User: The target is a terminase large subunit domain-containing protein from Gammaproteobacteria.

Target sequence: QANFLQMEKKFRAFVAGFGSGKTWVGCSSLCNKAWEFPKVPLGYFAPTYPQIRDIFFPTIEEVAFDWGLKTKVYETNKEVDIYYGRQYRTTIICRSMV

Starting binder: SILIIDIYLSDGRILRIRIDLDELKDPNFKVDVTLVDDDDDDDDDDDDDDDDVKVLKVDRLDDDTDIIFVEFELGGKLMAVVLDLQ

Co-folded model of the target and the binder:
């Protein structure tokens, strides 16, 4: 538990220059659920698609990597598949609110 | 200000997530998750279809309340969404 909290603090400092720390926290919550339950449907909703494309996709890839997960981003379908090794965990469906 | 997000399900129903943006910092902040049908005759009563949708957890993930985590069940299946309001 202490190692988990220290890892999150270190990770937040690293990401602060990449995007807002707020996106990082959202991505961490999604990755936590992807670890907790296989095949749990997840969603990410943001005001615009450029925000998803330019901020969320790079952020979720980086956060997932730090959690030991792999991502596969499907920009046309606006989805991110999450894997542990070769094991499929879940898919994040992304939609703009506008 | 009320934010409504409608998710169109494959069975023709709409999963509606309703957020009162003026209440985001209220300790009693709630997110309404309901199932609606566009052609329903009377879906305005206070009785949601509780058997189909159950909100389990609503977290404000940041101090500015721009990132909301909602965990719920739809027909007994666990689901979760992140709402990025930045």
């Amino acid at each position: 538990q202490a190692n988990f909290l220290q890892m999150e603090k270190k990770f937040r400092a690293f990401v602060a220059g990449f995007g807002s720390g707020k996106t990082w926290v959202g991505c961490s919550s999604l990755c936590n659920k992807a670890w907790e339950f296989p095949k749990v449907p997840l969603g990410y909703f943001a005001p615009t698609y450029p925000q998803i494309r330019d901020i969320f996709f790079p952020t979720i890839e980086e956060v997932a990597f730090d959690w030991g997960l792999k991502t596969k981003v499907y920009e046309t379908n606006k989805e991110v598949d999450i894997y542990y090794g070769r094991q499929y965990r879940t898919t994040i469906i992304c939609r703009s609110m506008v | 200000s009320i934010l409504i997000i409608d998710i169109y399900l494959s069975d023709g129903r709409i999963l509606r997530i309703r957020i009162d943006l003026d209440e985001l910092k209220d300790p009693n902040f709630k997110v309404d998750v309901t199932l609606v049908d566009d052609d329903d005759d009377d879906d305005d009563d206070d009785d949601d279809d509780d058997d189909d949708v159950k909100v389990l957890k609503v977290d404000r993930l940041d101090d500015d309340t721009d990132i909301i985590f909602v965990e719920f069940e739809l027909g007994g299946k666990l689901m979760a969404v992140v709402l990025d309001l930045q």

All structures here, and all verdicts on whether binding rises, falls or holds, are computed rather than measured.

In the first trial, is the binder replacement Ile7→Met expected to enhance or reduce affinity?

Model: It is expected to enhance it. Position 7, on the binder's first strand, rests against target Phe45 with either side chain. The contacts alone don't explain the gain, though the longer, more flexible methionine may fit the aromatic ring better. Met7 enters the baseline, the best design so far.

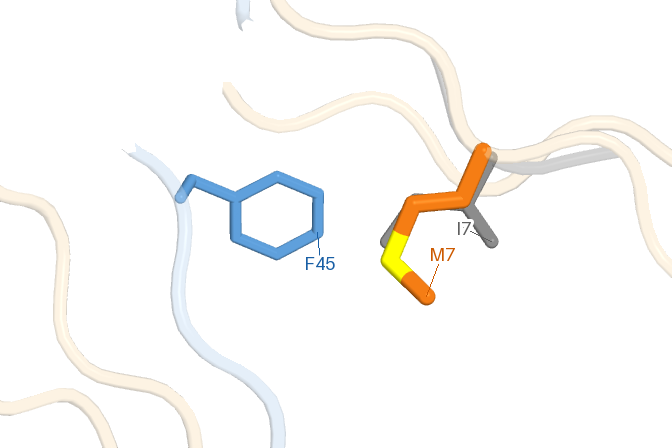
Ile7→Met beside target Phe45, with the old side chain in gray, the new one in orange and the target in blue. These views use one predicted model apiece and draw its polar contacts as dashes; the discussion ignores those that don't recur across predictions.

User: Describe the change in predicted affinity from Glu71→Asn/Asp84→Asn.

Model: Predicted affinity falls sharply. In the baseline, Glu71 on binder strand 5 forms a salt bridge with target Lys33, while Asp84 on strand 6 hydrogen-bonds to target Tyr44 and Gln51. The variant cannot be placed reliably on the target. Losing either carboxylate could be responsible, and neither replacement is kept.

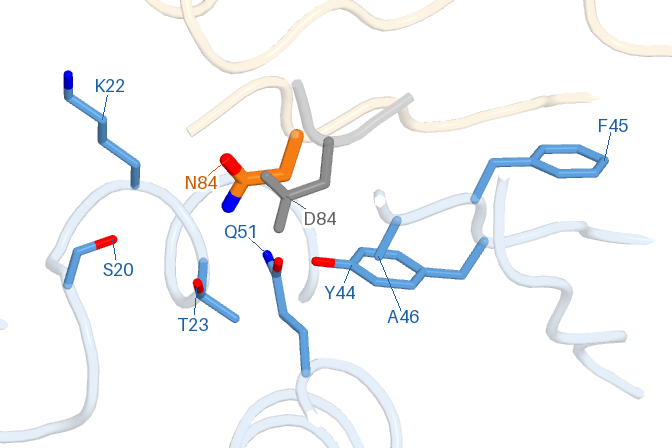
Asp84→Asn, laid onto the earlier design's pose, near target Thr23, Tyr44, Phe45 and Gln51.

User: What's the modelled binding outcome of Ala80→Ser?

Model: A large reduction. Ala80, on binder strand 6, makes backbone hydrogen bonds with target Pro41 and Gly43. Serine could in principle make them too, yet no dependable bound arrangement emerges. Its hydroxyl may be costly to bury where the strands meet. Ala80 stays.

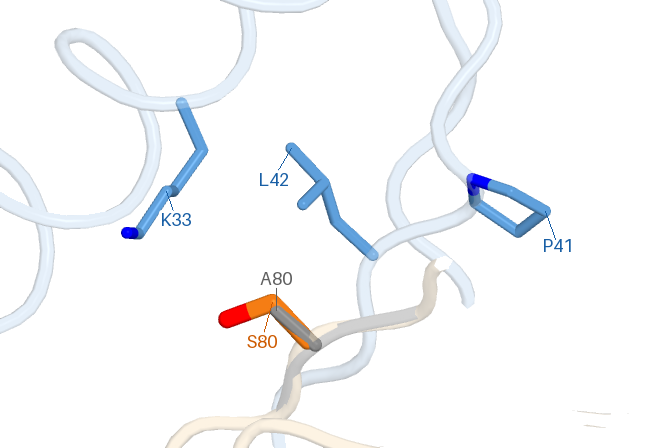
Ala80→Ser with target Lys33, Pro41 and Leu42.

User: Is Glu71→Arg expected to strengthen or weaken binding?

Model: It is expected to weaken it greatly. The glutamate that paired with target Lys33 becomes a positive residue, and the binder's placement turns uncertain. Repulsion may contribute, but the lost salt bridge is an explanation that also fits the earlier trial containing Asn71. The baseline keeps Glu71.

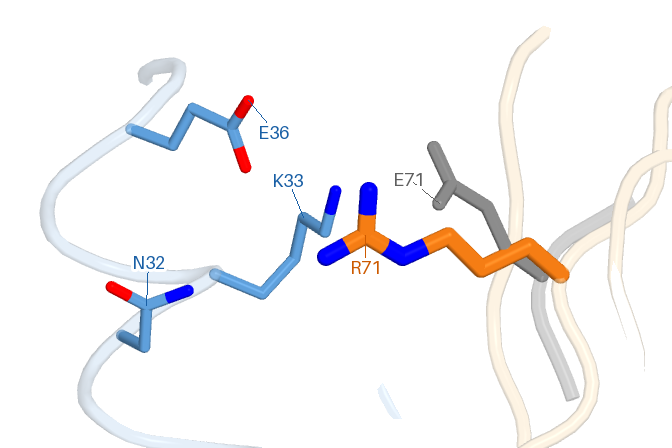
Glu71→Arg, superimposed on the earlier design's pose, near target Asn32, Lys33 and Glu36.

User: How does predicted affinity change with Ile67→Asp?

Model: It drops steeply. Ile67, on binder strand 5, lies against target Lys22. An acid might seem a natural partner for lysine, but this variant yields no trustworthy complex. Lysine also has a long hydrocarbon stem, which isoleucine probably covers better, and aspartate is a poor strand former. Ile67 remains.

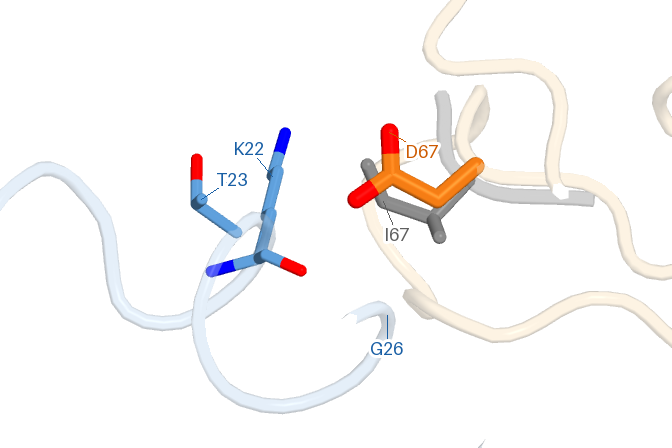
Ile67→Asp, laid onto the earlier design's pose, with target Lys22, Thr23 and Gly26.

User: What's the predicted outcome for binding of Leu78→Pro/Gln86→Asn?

Model: A large loss. Leu78, on binder strand 6, sits against target Phe37 and Val40, while the binder's terminal Gln86 touches target Lys22 and hydrogen-bonds to Ser20 and Thr23. The variant has no convincing docked position. Proline may distort the strand and asparagine may fall short of those partners, but their effects can't be separated. Both are dropped.

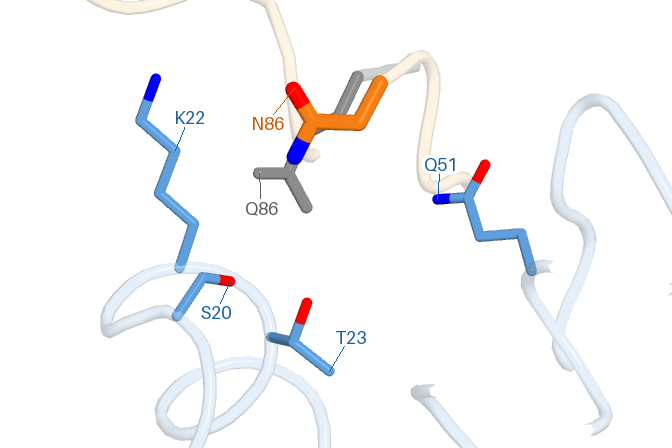
Gln86→Asn with target Ser20, Lys22, Thr23 and Gln51.

User: Is Asp6→Asn expected to be affinity-enhancing or affinity-reducing?

Model: Expected to be enhancing. Neither residue at this position on binder strand 1 makes lasting contact with the target, so the interface offers no direct explanation. Removing a negative charge from a very acidic binder might help indirectly. Asn6 joins the baseline.

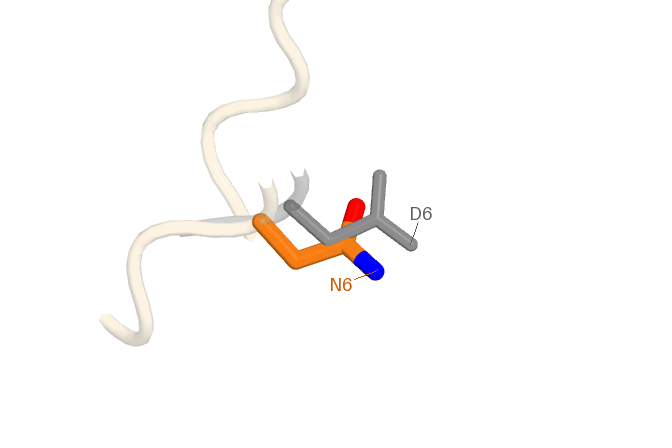
Asp6→Asn, with no target residue close enough to be drawn.

User: Describe what Ile5→Met does to predicted affinity.

Model: Predicted affinity rises. Met5, on binder strand 1, touches target Phe45 and Met97 just as isoleucine did. The differences lie nearby: binder Met7 now reaches target Ile93, and binder Ile17 meets target Phe45 while binder Val81 loses touch with it. A flexible side chain may let this hydrophobic cluster settle more snugly. Met5 is carried forward.

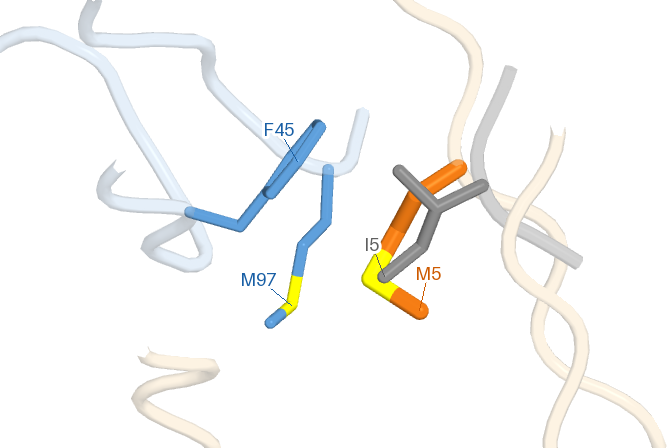
Ile5→Met beside target Phe45 and Met97.

User: What's the computed binding outcome of Tyr8→Glu/Phe69→Met?

Model: An improvement. Position 8, on binder strand 1, has no consistent target contact before or after. On strand 5, the baseline's Phe69 leans on target Ser29, whereas Met69 contacts both Ser29 and Lys33. That packing is a plausible contributor, although the trial doesn't isolate it. Both replacements enter the baseline.

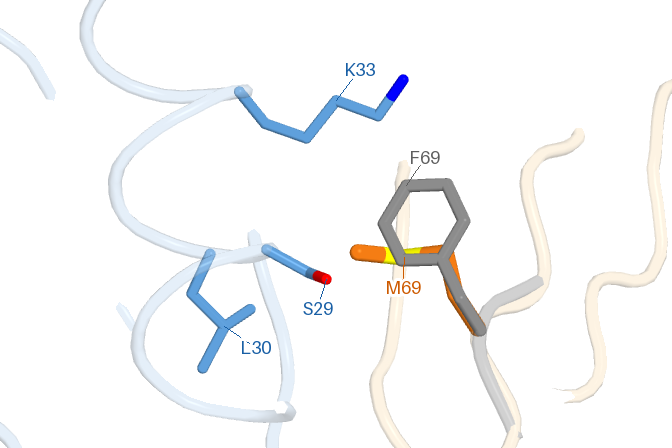
Phe69→Met with target Ser29, Leu30 and Lys33.

User: Is Asn6→His/Asp84→Ala expected to raise or lower affinity?

Model: It is expected to lower it greatly. Binder position 6 only grazes target Phe45 and Arg95 either way. Ala84 retains the backbone bond to target Phe45 and the packing against Tyr44 and Ala46, but gives up the hydrogen bond to Tyr44. Binder Gln86 also loses its bond to target Thr23. Together with the Asn84 trial, this suggests the aspartate matters, though it was never changed alone. The baseline stands.

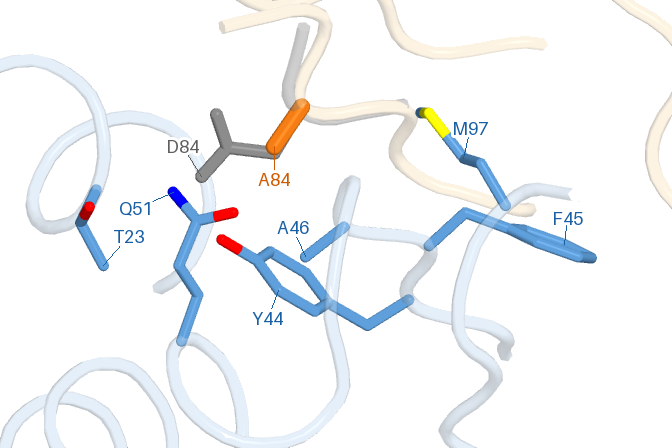
Asp84→Ala among target Thr23, Tyr44, Phe45, Ala46 and Gln51.

User: How does predicted affinity respond to Val82→Phe/Leu83→Val?

Model: It falls a long way. On binder strand 6, Val82 nestles among target Gly26, Leu30 and Tyr44. Phe82 keeps the backbone bonds but lies against target Ser29, Leu30 and Lys33, while Val83 still touches target Phe45. Binder Leu61, Asp62 and Met69 lose interactions with target Val25, Lys22 and Ser29, respectively. The ring may be too bulky, prying the binder off the target helix, though Val83 could share the blame. Neither is kept.

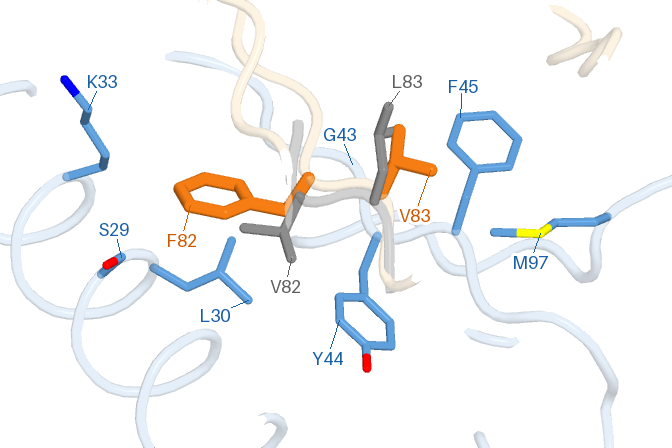
Val82→Phe/Leu83→Val with target Ser29, Leu30, Lys33, Tyr44 and Phe45.

User: What's the predicted binding outcome of Ala80→Leu?

Model: A large reduction. Leucine preserves the backbone bonds and adds contacts with target Ser29, Leu30, Lys33 and Leu42, but binder Met69 comes away from target Lys33. The extra contacts may reflect crowding. Since serine also fared badly, this position seems to need a side chain both small and nonpolar, and Ala80 stays.

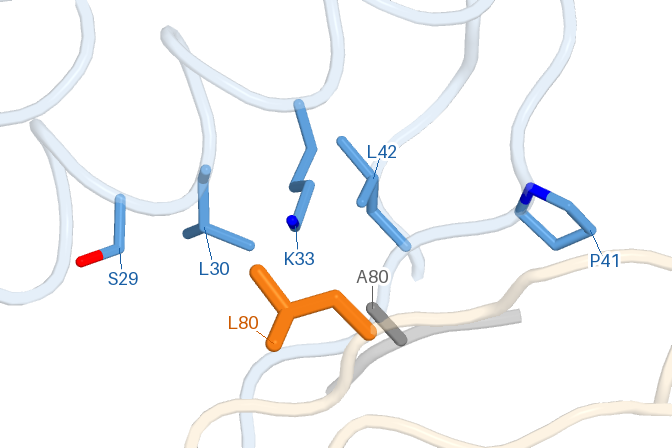
Ala80→Leu with target Ser29, Leu30, Lys33, Pro41 and Leu42.

User: Is Met7→Asp/Asp62→Arg expected to enhance or reduce affinity?

Model: It is expected to reduce it severely. Binder position 7 trades its packing against target Phe45, Ile93 and Arg95 for a salt bridge to Arg95. In the binder's loop, position 62 gives up its salt bridge to target Lys22 and touches Val25 instead. Both the hydrophobic cover and the original charge pairing may be missed. The baseline is unchanged.

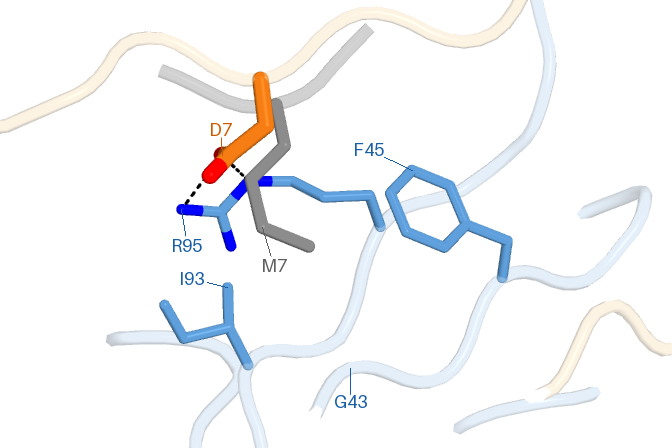
Met7→Asp with target Gly43, Phe45, Ile93 and Arg95.

User: Describe the change in predicted affinity from Ile67→Glu.

Model: Predicted affinity falls sharply. Glutamate still lies along target Lys22 and adds a hydrogen bond to the backbone of target Gly26. However, binder Asp62 loses its salt bridge to that lysine, binder Gln86 stops packing against it, and binder Leu61 leaves target Val25. Both acids tried at position 67 fare badly, perhaps because this spot beside an already acidic loop suits a nonpolar residue. Ile67 is retained.

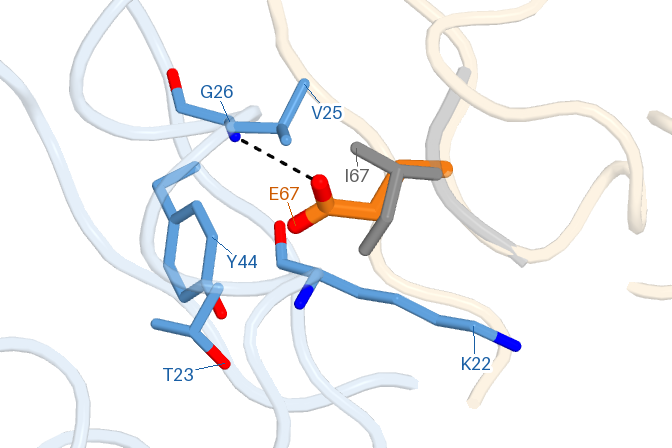
Ile67→Glu with target Lys22, Thr23, Val25, Gly26 and Tyr44.

User: What's the modelled binding outcome of Asp66→Tyr/Leu83→Phe?

Model: A major reduction. Asp66, in the binder's loop, forms a salt bridge with target Lys22, whereas tyrosine finds no stable partner. Phe83 still meets target Phe45, but binder Met7 and Ile17 lose that ring, and binder Met5 shifts from target Met97 to Arg95. The cause could be the missing charge, the rearranged cluster or both. Neither replacement is adopted.

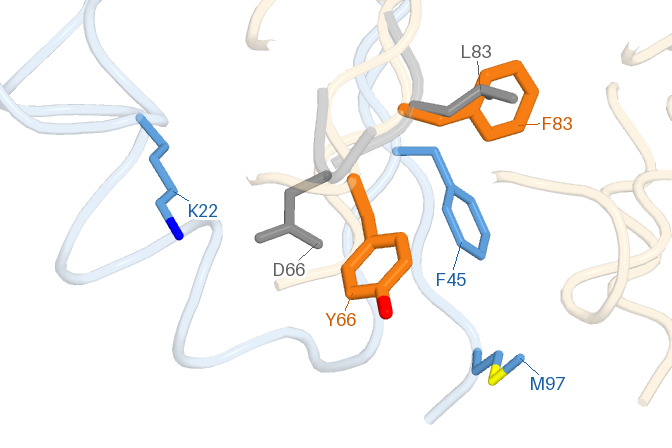
Asp66→Tyr/Leu83→Phe with target Lys22, Phe45 and Met97.

User: Is Met7→Glu/Met69→Asp expected to strengthen or weaken binding?

Model: It is expected to weaken it. Binder Glu7 forms a salt bridge with target Arg95 but no longer covers Phe45 or Ile93. Binder Asp69 swaps packing against target Ser29 and Lys33 for a hydrogen bond and a salt bridge with them. These polar links probably don't repay the lost packing and the cost of stripping water from the charges. Both methionines stay.

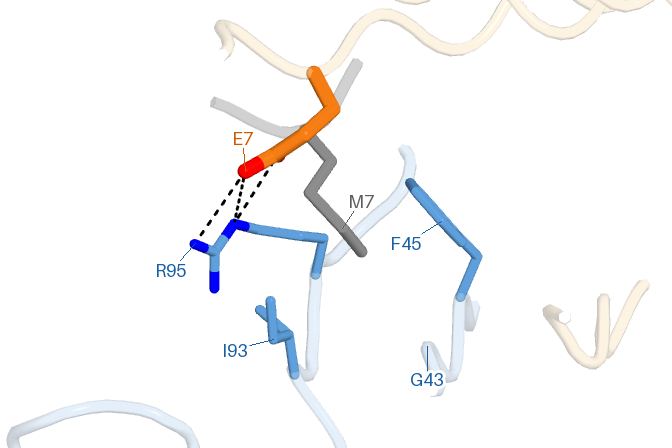
Met7→Glu with target Gly43, Phe45, Ile93 and Arg95.

User: How does predicted affinity change with Leu3→Gln/Val36→Arg?

Model: It rises. Gln3, on binder strand 1, touches target Met97 as leucine did, and position 36 on strand 3 has no persistent target contact in either form. The contacts don't reveal why the pair helps or which replacement matters. Both join the baseline.

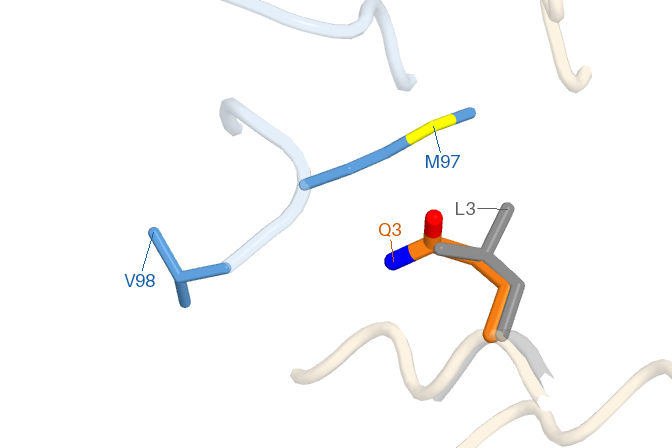
Leu3→Gln beside target Met97 and Val98.

User: Which design is best overall, and what does this target want from a binder?

Model: The best carries Leu3→Gln/Ile5→Met/Asp6→Asn/Ile7→Met/Tyr8→Glu/Val36→Arg/Phe69→Met. It is predicted to bind far better than the starting design, with a confidently modelled interface.

Final sequence: SIQIMNMELSDGRILRIRIDLDELKDPNFKVDVTLRDDDDDDDDDDDDDDDDVKVLKVDRLDDDTDIIMVEFELGGKLMAVVLDLQ

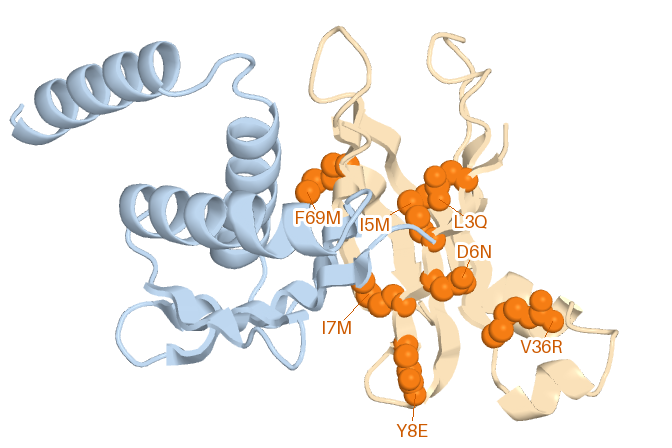
The whole final complex, with the target in pale blue, the binder in pale orange and side chains that differ from the start as orange spheres.

The predictions favor a binder whose strand 6 pairs with the target backbone at Pro41, Gly43 and Phe45, through binder positions 80, 82 and 84. They prefer small, nonpolar alanine at 80. Judging from paired replacements only, they also prefer compact valine at 82, a hydrogen-bonding aspartate at 84 and leucines at 78 and 83.

On one side of that pairing, the target's hydrophobic patch of Phe45, Ile93 and Met97 is best served by flexible methionines at binder positions 5 and 7. On the other, the target helix appears to want both charge pairing and nonpolar cover. Binder Asp62, Asp64 and Asp66 pair with target Lys22 while binder Ile67 lies against it, and binder Glu71 pairs with target Lys33, with binder Met69 alongside.

The predictions argue against serine or leucine at binder position 80, acids at 67 and arginine at 71. Less certainly, because these came in pairs, they disfavor proline or aromatic bulk in strand 6, removing the loop's acids, and acids at 7 or 69. A new salt bridge or hydrogen bond is not expected to help here when it costs existing packing.